# Nanobody mutations against an archaeal NusA

The target is the probable transcription termination protein NusA from Candidatus Thermoplasmatota, possibly a single domain of it.

Target sequence: MADIRFNEETLRYVSLFQRVTRSTVKDCLDTPEGIIFVVSQGEGGKAIGRGGKNVSRLKDTLNKDVHVIEYSPIPEQFLRNIFRSYKIKSVEIEKMEKGMHATVSVDAVQKGMAIGRDARNLRIAQELMSRHHKIDSVSIA

Starting nanobody, numbered sequentially like the target: QVQLVESGGALVQPGGSLRLSCAASGFTLKYYLSRWYRQAPGKEREWVAGMFPLKDSASYEDSVKGRFTISRDDARNTVYLQMNSLKPEDTAVYYCNVRLSRDYWGQGTQVTVSS

Co-folded model of the target and the binder:
């Protein structure tokens, strides 16, 4: 919990999020599509709140979309949490000659949405997996 | 249909250079792990170089580091292997590989380094 550094702007988001949700933030990414908060394992439901009330309050206060991802110490489960909006068929993580690679398989019709416009979802997943699990790359199949 | 087509293999003298190309169709190459392998006569296929999705960063087998460069042209949906300072031990069939849900391979292109 003490090993993630936040810049000044991100510190403001994290402080507000933790006050509103009473959840511990492990990471925070400010993106054009909204602010992503990674919360401690087991705190996803608390962070969202009943009926999404905490997320709605944060969205109104920050005037930005808010996304909650639950941390997992298990890399496969963290990838499932990152892509929970999609129908995941499998997650495979393997050692390559230089580094670790993860493949997230989804239904073919969802592949484009899972990758996201300009690969934004894929880039976010790669950043989070690199920061939290030392996985060097991610692809959607 | 996923297809990988390699080209650029040739006979070249030691110290020479070649650029191999692998044109991909049926998918967007930059979203996937791209690799070059090679197989010399009587030997097992060995990894040469790799390039991570969406990144310019690349990795190399120790014996080619500093001589070979993997790169990707997103507009042409093509991955390259620039091979400089070629040695006779670089003689092999070179294969392009891309990892989707499984590995896909090109047909291979022959590189021969001989005086």
């Amino acid at each position: 919990m003490a090993d993630i550094r936040f810049n000044e702007e991100t510190l403001r988001y994290v402080s507000l999020f933790q006050r509103v949700t009473r959840s511990t933030v492990k990471d925070c990414l400010d993106t054009p599509e909204g602010i992503i908060f990674v919360v401690s394992q087991g705190e996803g439901g608390k962070a969202i709140g009943r009926g999404g009330k905490n997320v709605s309050r944060l969205k109104d206060t920050l005037n930005k979309d808010v996304h909650v991802i639950e941390y997992s110490p298990i890399p496969e489960q963290f990838l499932r949490n990152i892509f929970r909006s999609y129908k995941i068929k499998s997650v495979e993580i393997e050692k390559m000659e230089k580094g670790m690679h993860a493949t997230v398989s989804v239904d073919a019709v969802q592949k484009g949405m899972a990758i996201g416009r300009d690969a934004r979802n894929l880039r976010i997943a790669q950043e989070l997996m690199s920061r939290h699990h030392k996985i060097d790359s991610v692809s959607i199949a | 249909q996923v297809q990988l087509v390699e080209s650029g293999g040739a006979l070249v003298q030691p110290g020479g250079s070649l650029r191999l190309s692998c044109a991909a169709s049926g998918f967007t190459l930059k979203y996937y792990l791209s690799r070059w392998y090679r197989q010399a006569p009587g030997k097992e296929r060995e990894w040469v170089a790799g390039m991570f999705p969406l990144k310019d960063s690349a990795s190399y087998e120790d014996s080619v580091k500093g001589r070979f460069t993997i790169s990707r042209d997103d507009a042409r949906n093509t991955v390259y292997l620039q091979m400089n300072s070629l040695k006779p031990e670089d003689t092999a069939v070179y294969y392009c590989n891309v990892r989707l849900s499984r590995d896909y391979w090109g047909q291979g292109t022959q590189v021969t380094v001989s005086s």

Every structure and binding outcome here is a computed prediction, and nothing has been measured.

## R99K

R99K seems to help predicted binding greatly. In the binder's CDR3, Lys99 keeps the salt bridge that Arg99 makes with target Glu94, while binder Tyr31 loses contact with target Leu122. The compact amine may fit better than a guanidinium, but the contacts do not explain so large a gain. This candidate becomes the parent sequence.

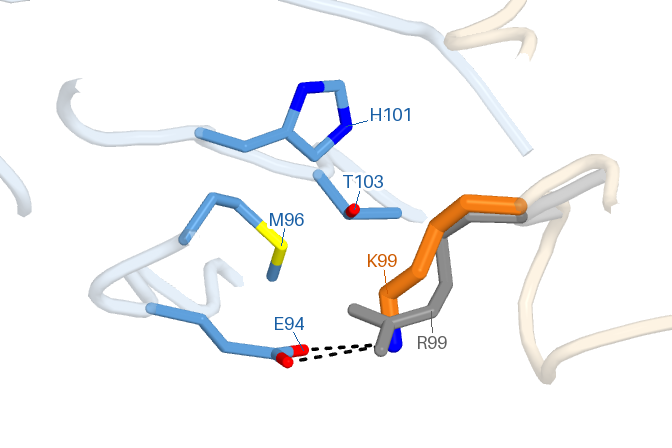
R99K near target Glu94, Met96 and His101, with the old side chain gray, the new one orange and target residues blue. Here and below, any dashes link polar atoms that lie close in one sampled model; the text goes by what most predictions agree on, which may be fewer bonds.

## Y31D and S59D

Under Y31D and S59D, predicted affinity drops sharply. Tyr31 in CDR1 rests against target Ile115 and Ala119, whereas Asp31 only grazes that area. Asp59 in CDR2 touches target Lys98, as serine does. A carboxylate beside a nonpolar patch is a plausible cost, though the two effects cannot be separated.

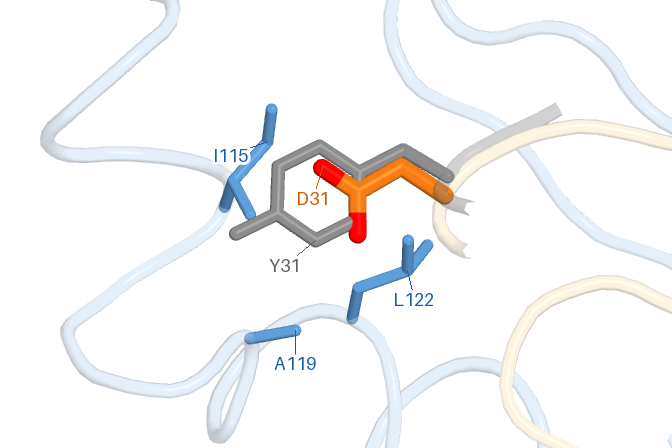
Y31D beside target Ile115, Ala119 and Leu122.

## P53Y and S101E

If tested, P53Y with S101E is expected to fall far behind the parent sequence. Pro53 in CDR2 lies against target Ser137 and makes a backbone hydrogen bond to target Gln126; Ser101 in CDR3 just brushes target Ala141. The candidate cannot be placed reliably, so its contacts are unknown. Losing proline's small, rigid ring may disrupt the fit.

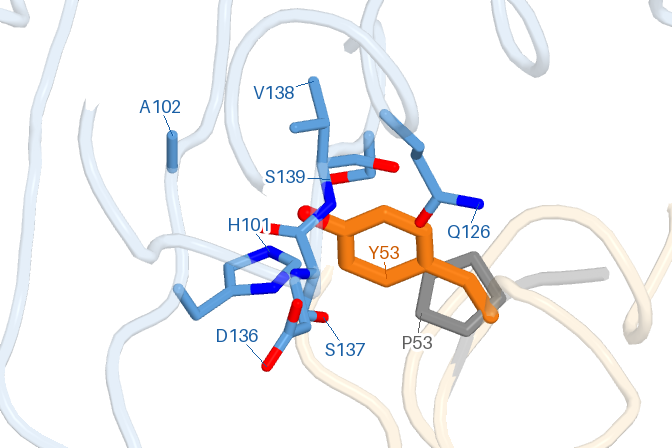
P53Y overlaid on the parent's pose, near target His101, Gln126 and Ser137.

## T28N

The predicted consequence of T28N is weaker binding. Neither threonine nor asparagine at this CDR1 position holds a steady contact with the target, so the interface offers no explanation.

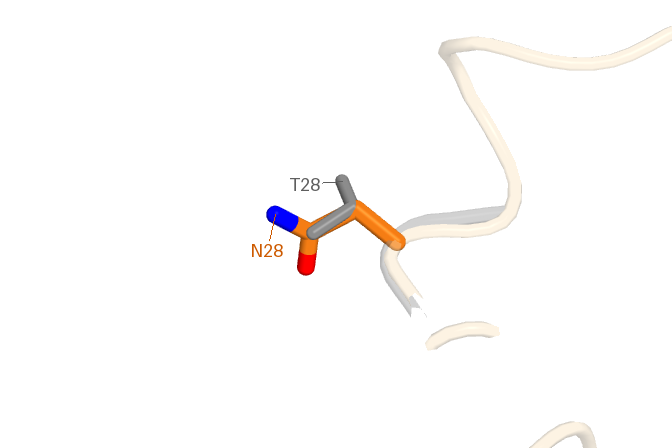
T28N, with no target residue near enough to draw.

## L33I and K55Y

With L33I and K55Y, modelled binding appears greatly diminished. Ile33 in CDR1 retains leucine's contacts with target Met96 and His101. In CDR2, Lys55 hydrogen bonds to the backbone of target Asp136, but Tyr55 bonds to target Gln126 instead, and binder Pro53 loses its own bond to that glutamine. This rearrangement may be costly, as may isoleucine's different branching.

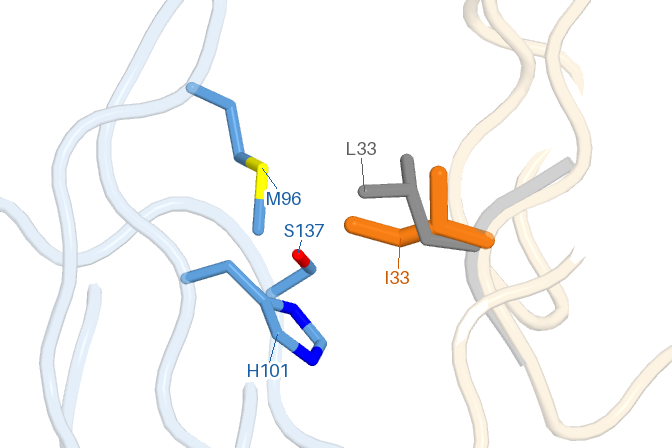
L33I beside target Met96, His101 and Ser137.

## Y31N and F52R

Y31N with F52R seems to hurt predicted binding badly. Asn31 touches target Leu122 in place of Ile115 and Ala119. Arg52 in CDR2 keeps phenylalanine's contacts with target Asp136 and Ser137 and adds a salt bridge to Asp136. Binder Lys99 gains another with target Glu92, while binder Lys65 nears the like-charged target Lys98. The extra ion pairs apparently cannot offset that repulsion and the loss of nonpolar surface.

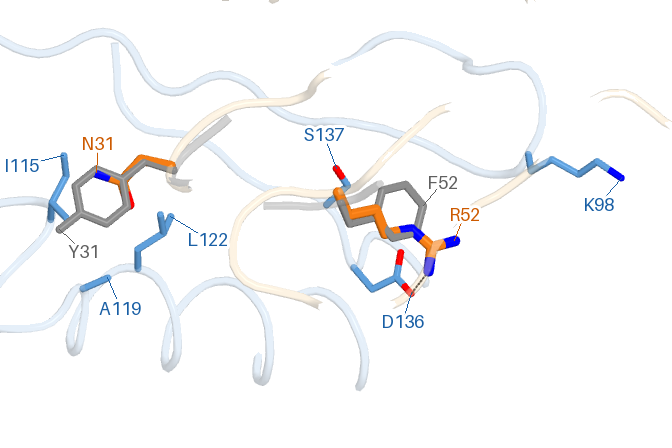
Y31N and F52R with target Ile115, Ala119, Leu122, Asp136 and Ser137.

## L54M

Under L54M, predicted affinity goes down. Like leucine, Met54 in CDR2 sits against target Ala119, Leu122 and Arg123. Binder Tyr31 gains a backbone hydrogen bond to target Ser139, but binder Pro53 loses its bond to target Gln126, and binder Lys65 approaches target Lys98. This largely helical patch may prefer leucine's particular shape to a flexible, unbranched chain.

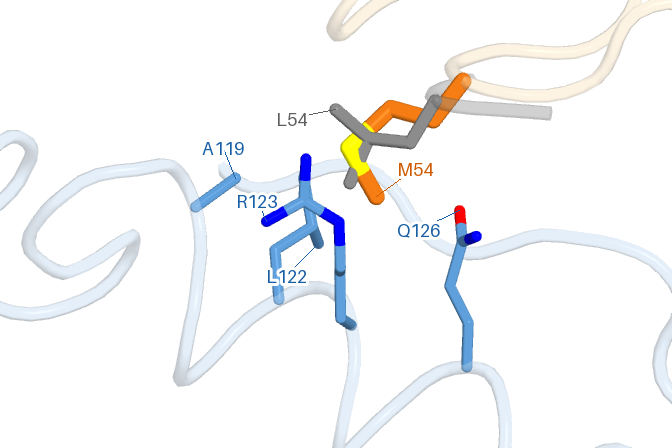
L54M against target Ala119, Leu122, Arg123 and Gln126.

## L54E and L100K

In a test, L54E with L100K is expected to trail the parent sequence by a wide margin. Binder Leu54 covers target Ala119, Leu122 and Arg123, while Leu100 in CDR3 only skims target Thr103 and Ala141. No dependable binding geometry emerges for the candidate. Burying a charge at position 54 is a likely problem, even with the arginine nearby, though Lys100 may contribute.

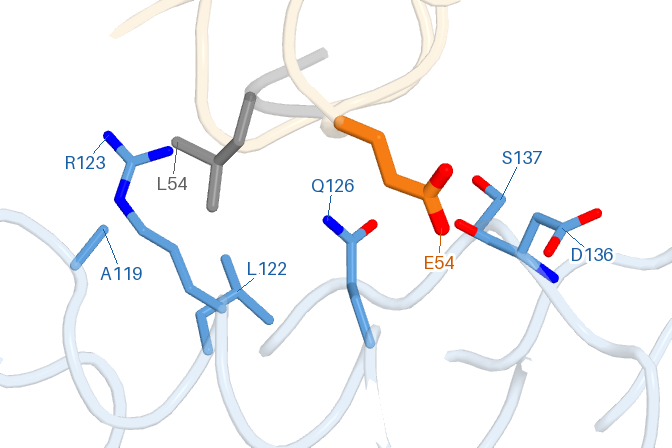
L54E overlaid on the parent's pose, near target Ala119, Leu122 and Arg123.

## Y31L and S101D

The computed consequence of Y31L and S101D is stronger binding. Binder Leu31 keeps tyrosine's contact with target Ile115 but gives up Ala119. Binder Asp101, like serine, hardly reaches target Ala141. Leucine offers the isoleucine a nonpolar partner, as Asp31 and Asn31 do not, yet the contacts do not show which mutation supplies the gain. Both enter the parent sequence.

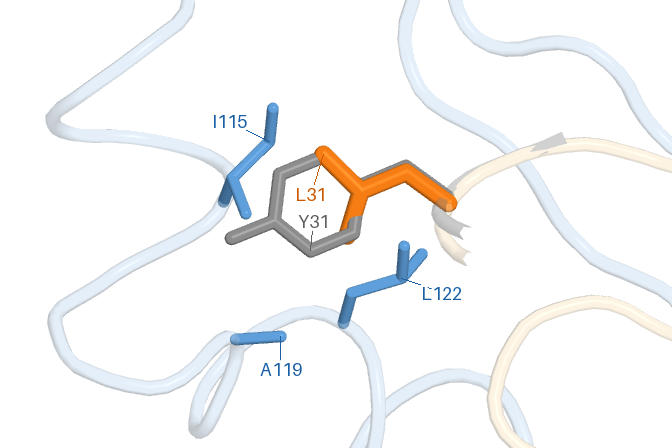
Y31L beside target Ile115, Ala119 and Leu122.

## P53R

With P53R, predicted binding appears severely reduced. Binder Pro53 touches target Ser137 and hydrogen bonds through its backbone to target Gln126; with arginine, the nanobody's placement becomes uncertain. Together with the Tyr53 candidate, this suggests that the site needs proline's small size, its backbone restraint or both.

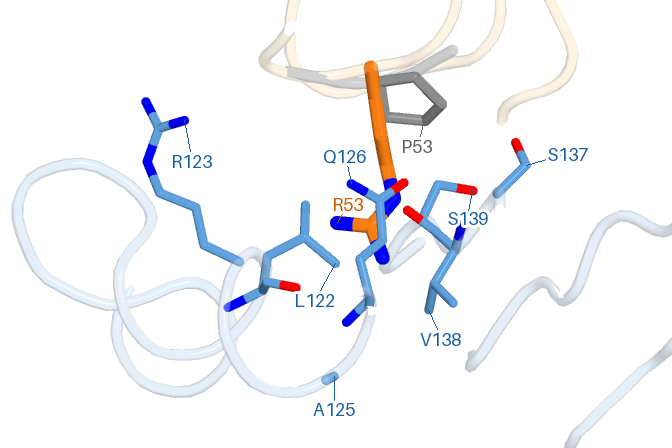
P53R overlaid on the parent's pose, near target Arg123, Gln126 and Ser137.

## L54D and K55R

L54D with K55R seems very harmful to predicted binding. In the parent, binder Leu54 covers the target patch around Leu122, and binder Lys55 lies along target Gln126 while bonding to the Asp136 backbone. The candidate yields no trustworthy complex. As with Glu54, an acid probably suits this patch poorly, although Arg55 could share the blame.

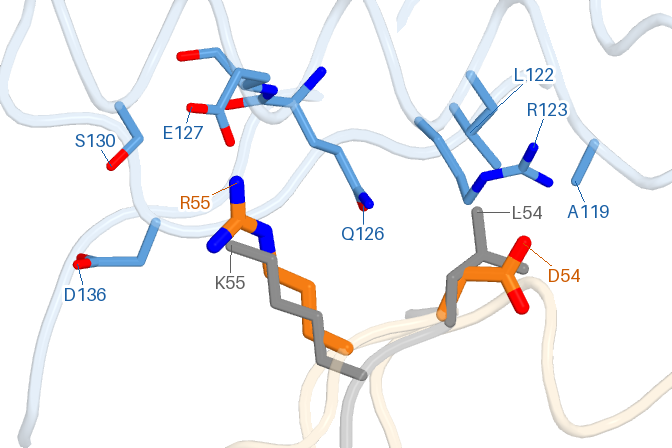
L54D and K55R near target Leu122, Arg123, Gln126 and Asp136.

## L33D and S59A

Under L33D and S59A, predicted affinity falls steeply, and the nanobody binds in a different orientation. Binder residue 33 leaves target Met96 and His101 to form a salt bridge with target Arg123. Binder Ala59 has no stable contact, whereas serine touches target Lys98. The shift suggests that the original site at position 33 does not accommodate an acid.

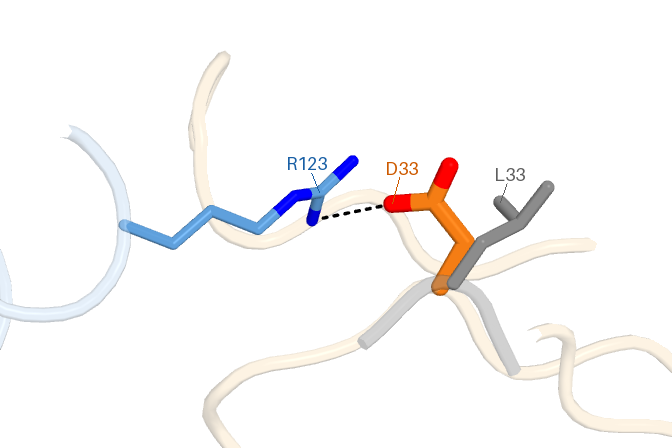
L33D and target Arg123, with the parent binder overlaid on the new pose.

## K55N

If tested, K55N is predicted to come out behind the parent sequence. Binder Asn55 loses lysine's hydrogen bond to the backbone of target Asp136 and makes only glancing contact with target Gln126. It is probably too short to serve both, and it lacks a positive charge to complement the aspartate.

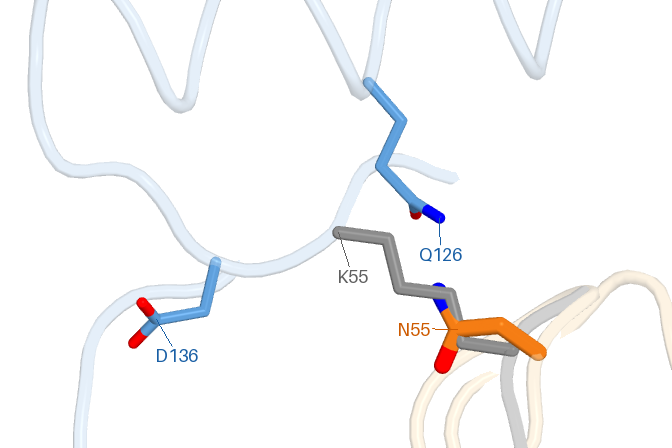
K55N near target Gln126 and Asp136.

## L54I and K99R

The modelled consequence of L54I and K99R is weakened binding. Binder Ile54 keeps leucine's contacts and adds target Gln126, and binder Arg99 still pairs with target Glu94. Binder Phe52 loses a contact with target Met96. Undoing the favorable R99K could account for the decline, so isoleucine's own effect stays unclear.

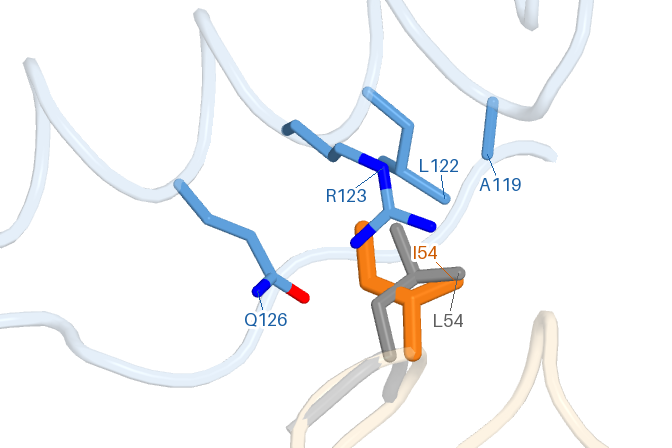
L54I against target Ala119, Leu122, Arg123 and Gln126.

## L33F and F52H

With L33F and F52H, predicted binding appears much weaker. Binder Phe33 keeps target Met96 but loses His101. Binder His52 touches and hydrogen bonds to target Ser137, giving up phenylalanine's contacts with Met96 and Asp136, while binder Lys99 gains contact with Met96. The ring at position 33 may fit less well than leucine between the methionine and histidine.

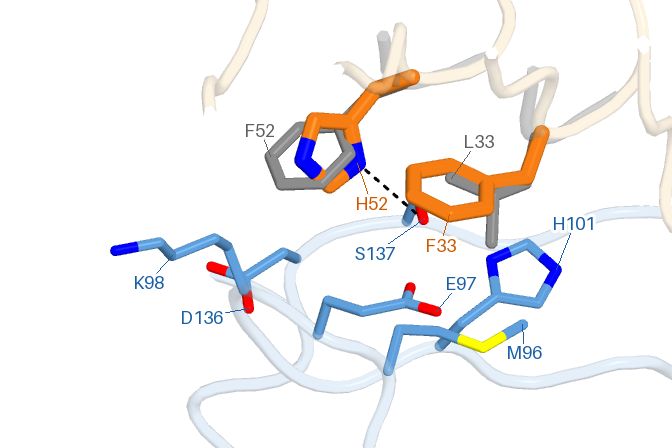
F52H and L33F with target Met96, His101, Asp136 and Ser137.

## L33F and K55R

L33F with K55R seems to damage predicted binding heavily. Binder Phe33 again misses target His101, and binder Arg55 keeps the bond to the target's Asp136 backbone but leaves Gln126. Binder Phe52 loses target Met96 and Ser137, and the salt bridge from binder Asp62 to target Lys98 disappears. The larger side chains may displace their neighbors, though neither is tried alone.

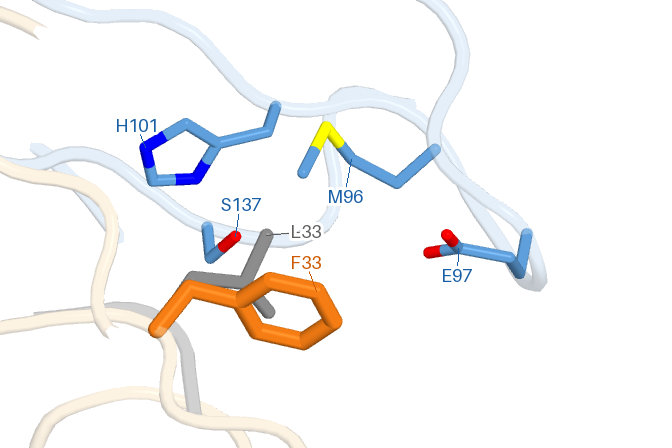
L33F near target Met96, Glu97, His101 and Ser137.

## T28I and F52P

Under T28I and F52P, predicted affinity goes up. Binder Ile28, like threonine, has no lasting target contact. Binder Pro52 keeps target Ser137 but drops phenylalanine's contacts with Met96 and Asp136, while binder Pro53 gains target His101. Consecutive prolines may stiffen CDR2 and let it settle closer, but an indirect effect of Ile28 cannot be excluded. Both mutations are kept.

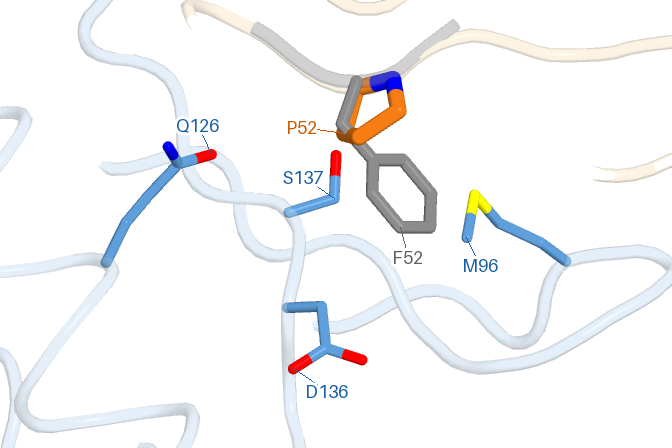
F52P near target Met96, Gln126, Asp136 and Ser137.

## What the target asks of a binder

The best design carries T28I, Y31L, F52P, R99K and S101D. Its interface is modelled with confidence, and it is predicted to bind far better than the starting nanobody.

Final sequence: QVQLVESGGALVQPGGSLRLSCAASGFILKLYLSRWYRQAPGKEREWVAGMPPLKDSASYEDSVKGRFTISRDDARNTVYLQMNSLKPEDTAVYYCNVKLDRDYWGQGTQVTVSS

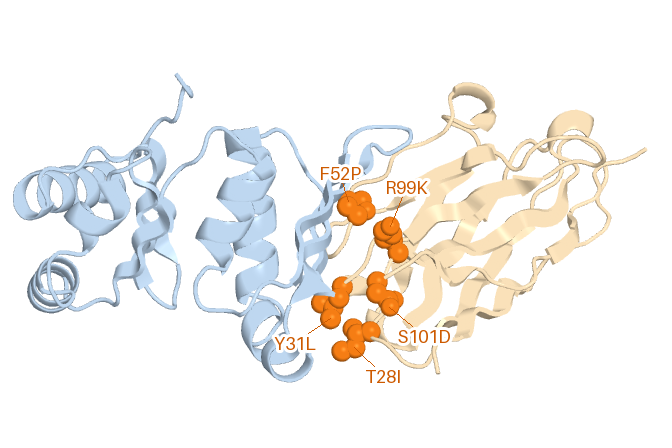
The final complex, with the target pale blue, the binder pale orange and side chains that differ from the start as orange spheres.

The predictions favor leucine at three binder positions: 31 against target Ile115, 33 against Met96 and His101, and 54 against Ala119, Leu122 and Arg123. They favor proline at 53, beside target Ser137 and Gln126, and lysine at both 55, for the Asp136 backbone, and 99, for Glu94. Pro52, Leu31, Ile28 and Asp101 are supported only as members of paired mutations.

Unmutated binder residues complete the modelled interface. Tyr32 hydrogen bonds to target Lys111 and the Ile140 backbone. Arg35, Tyr37, Trp47, Tyr60 and Asp62 engage the target's charged stretch of Glu94, Glu97 and Lys98.

The predictions argue against acids at binder positions 31, 33 and 54, large residues at 53, and replacing Leu33 or Lys55 even with similar side chains. They favor preserving close nonpolar fit and the CDR2 hydrogen bonds over adding salt bridges at their expense.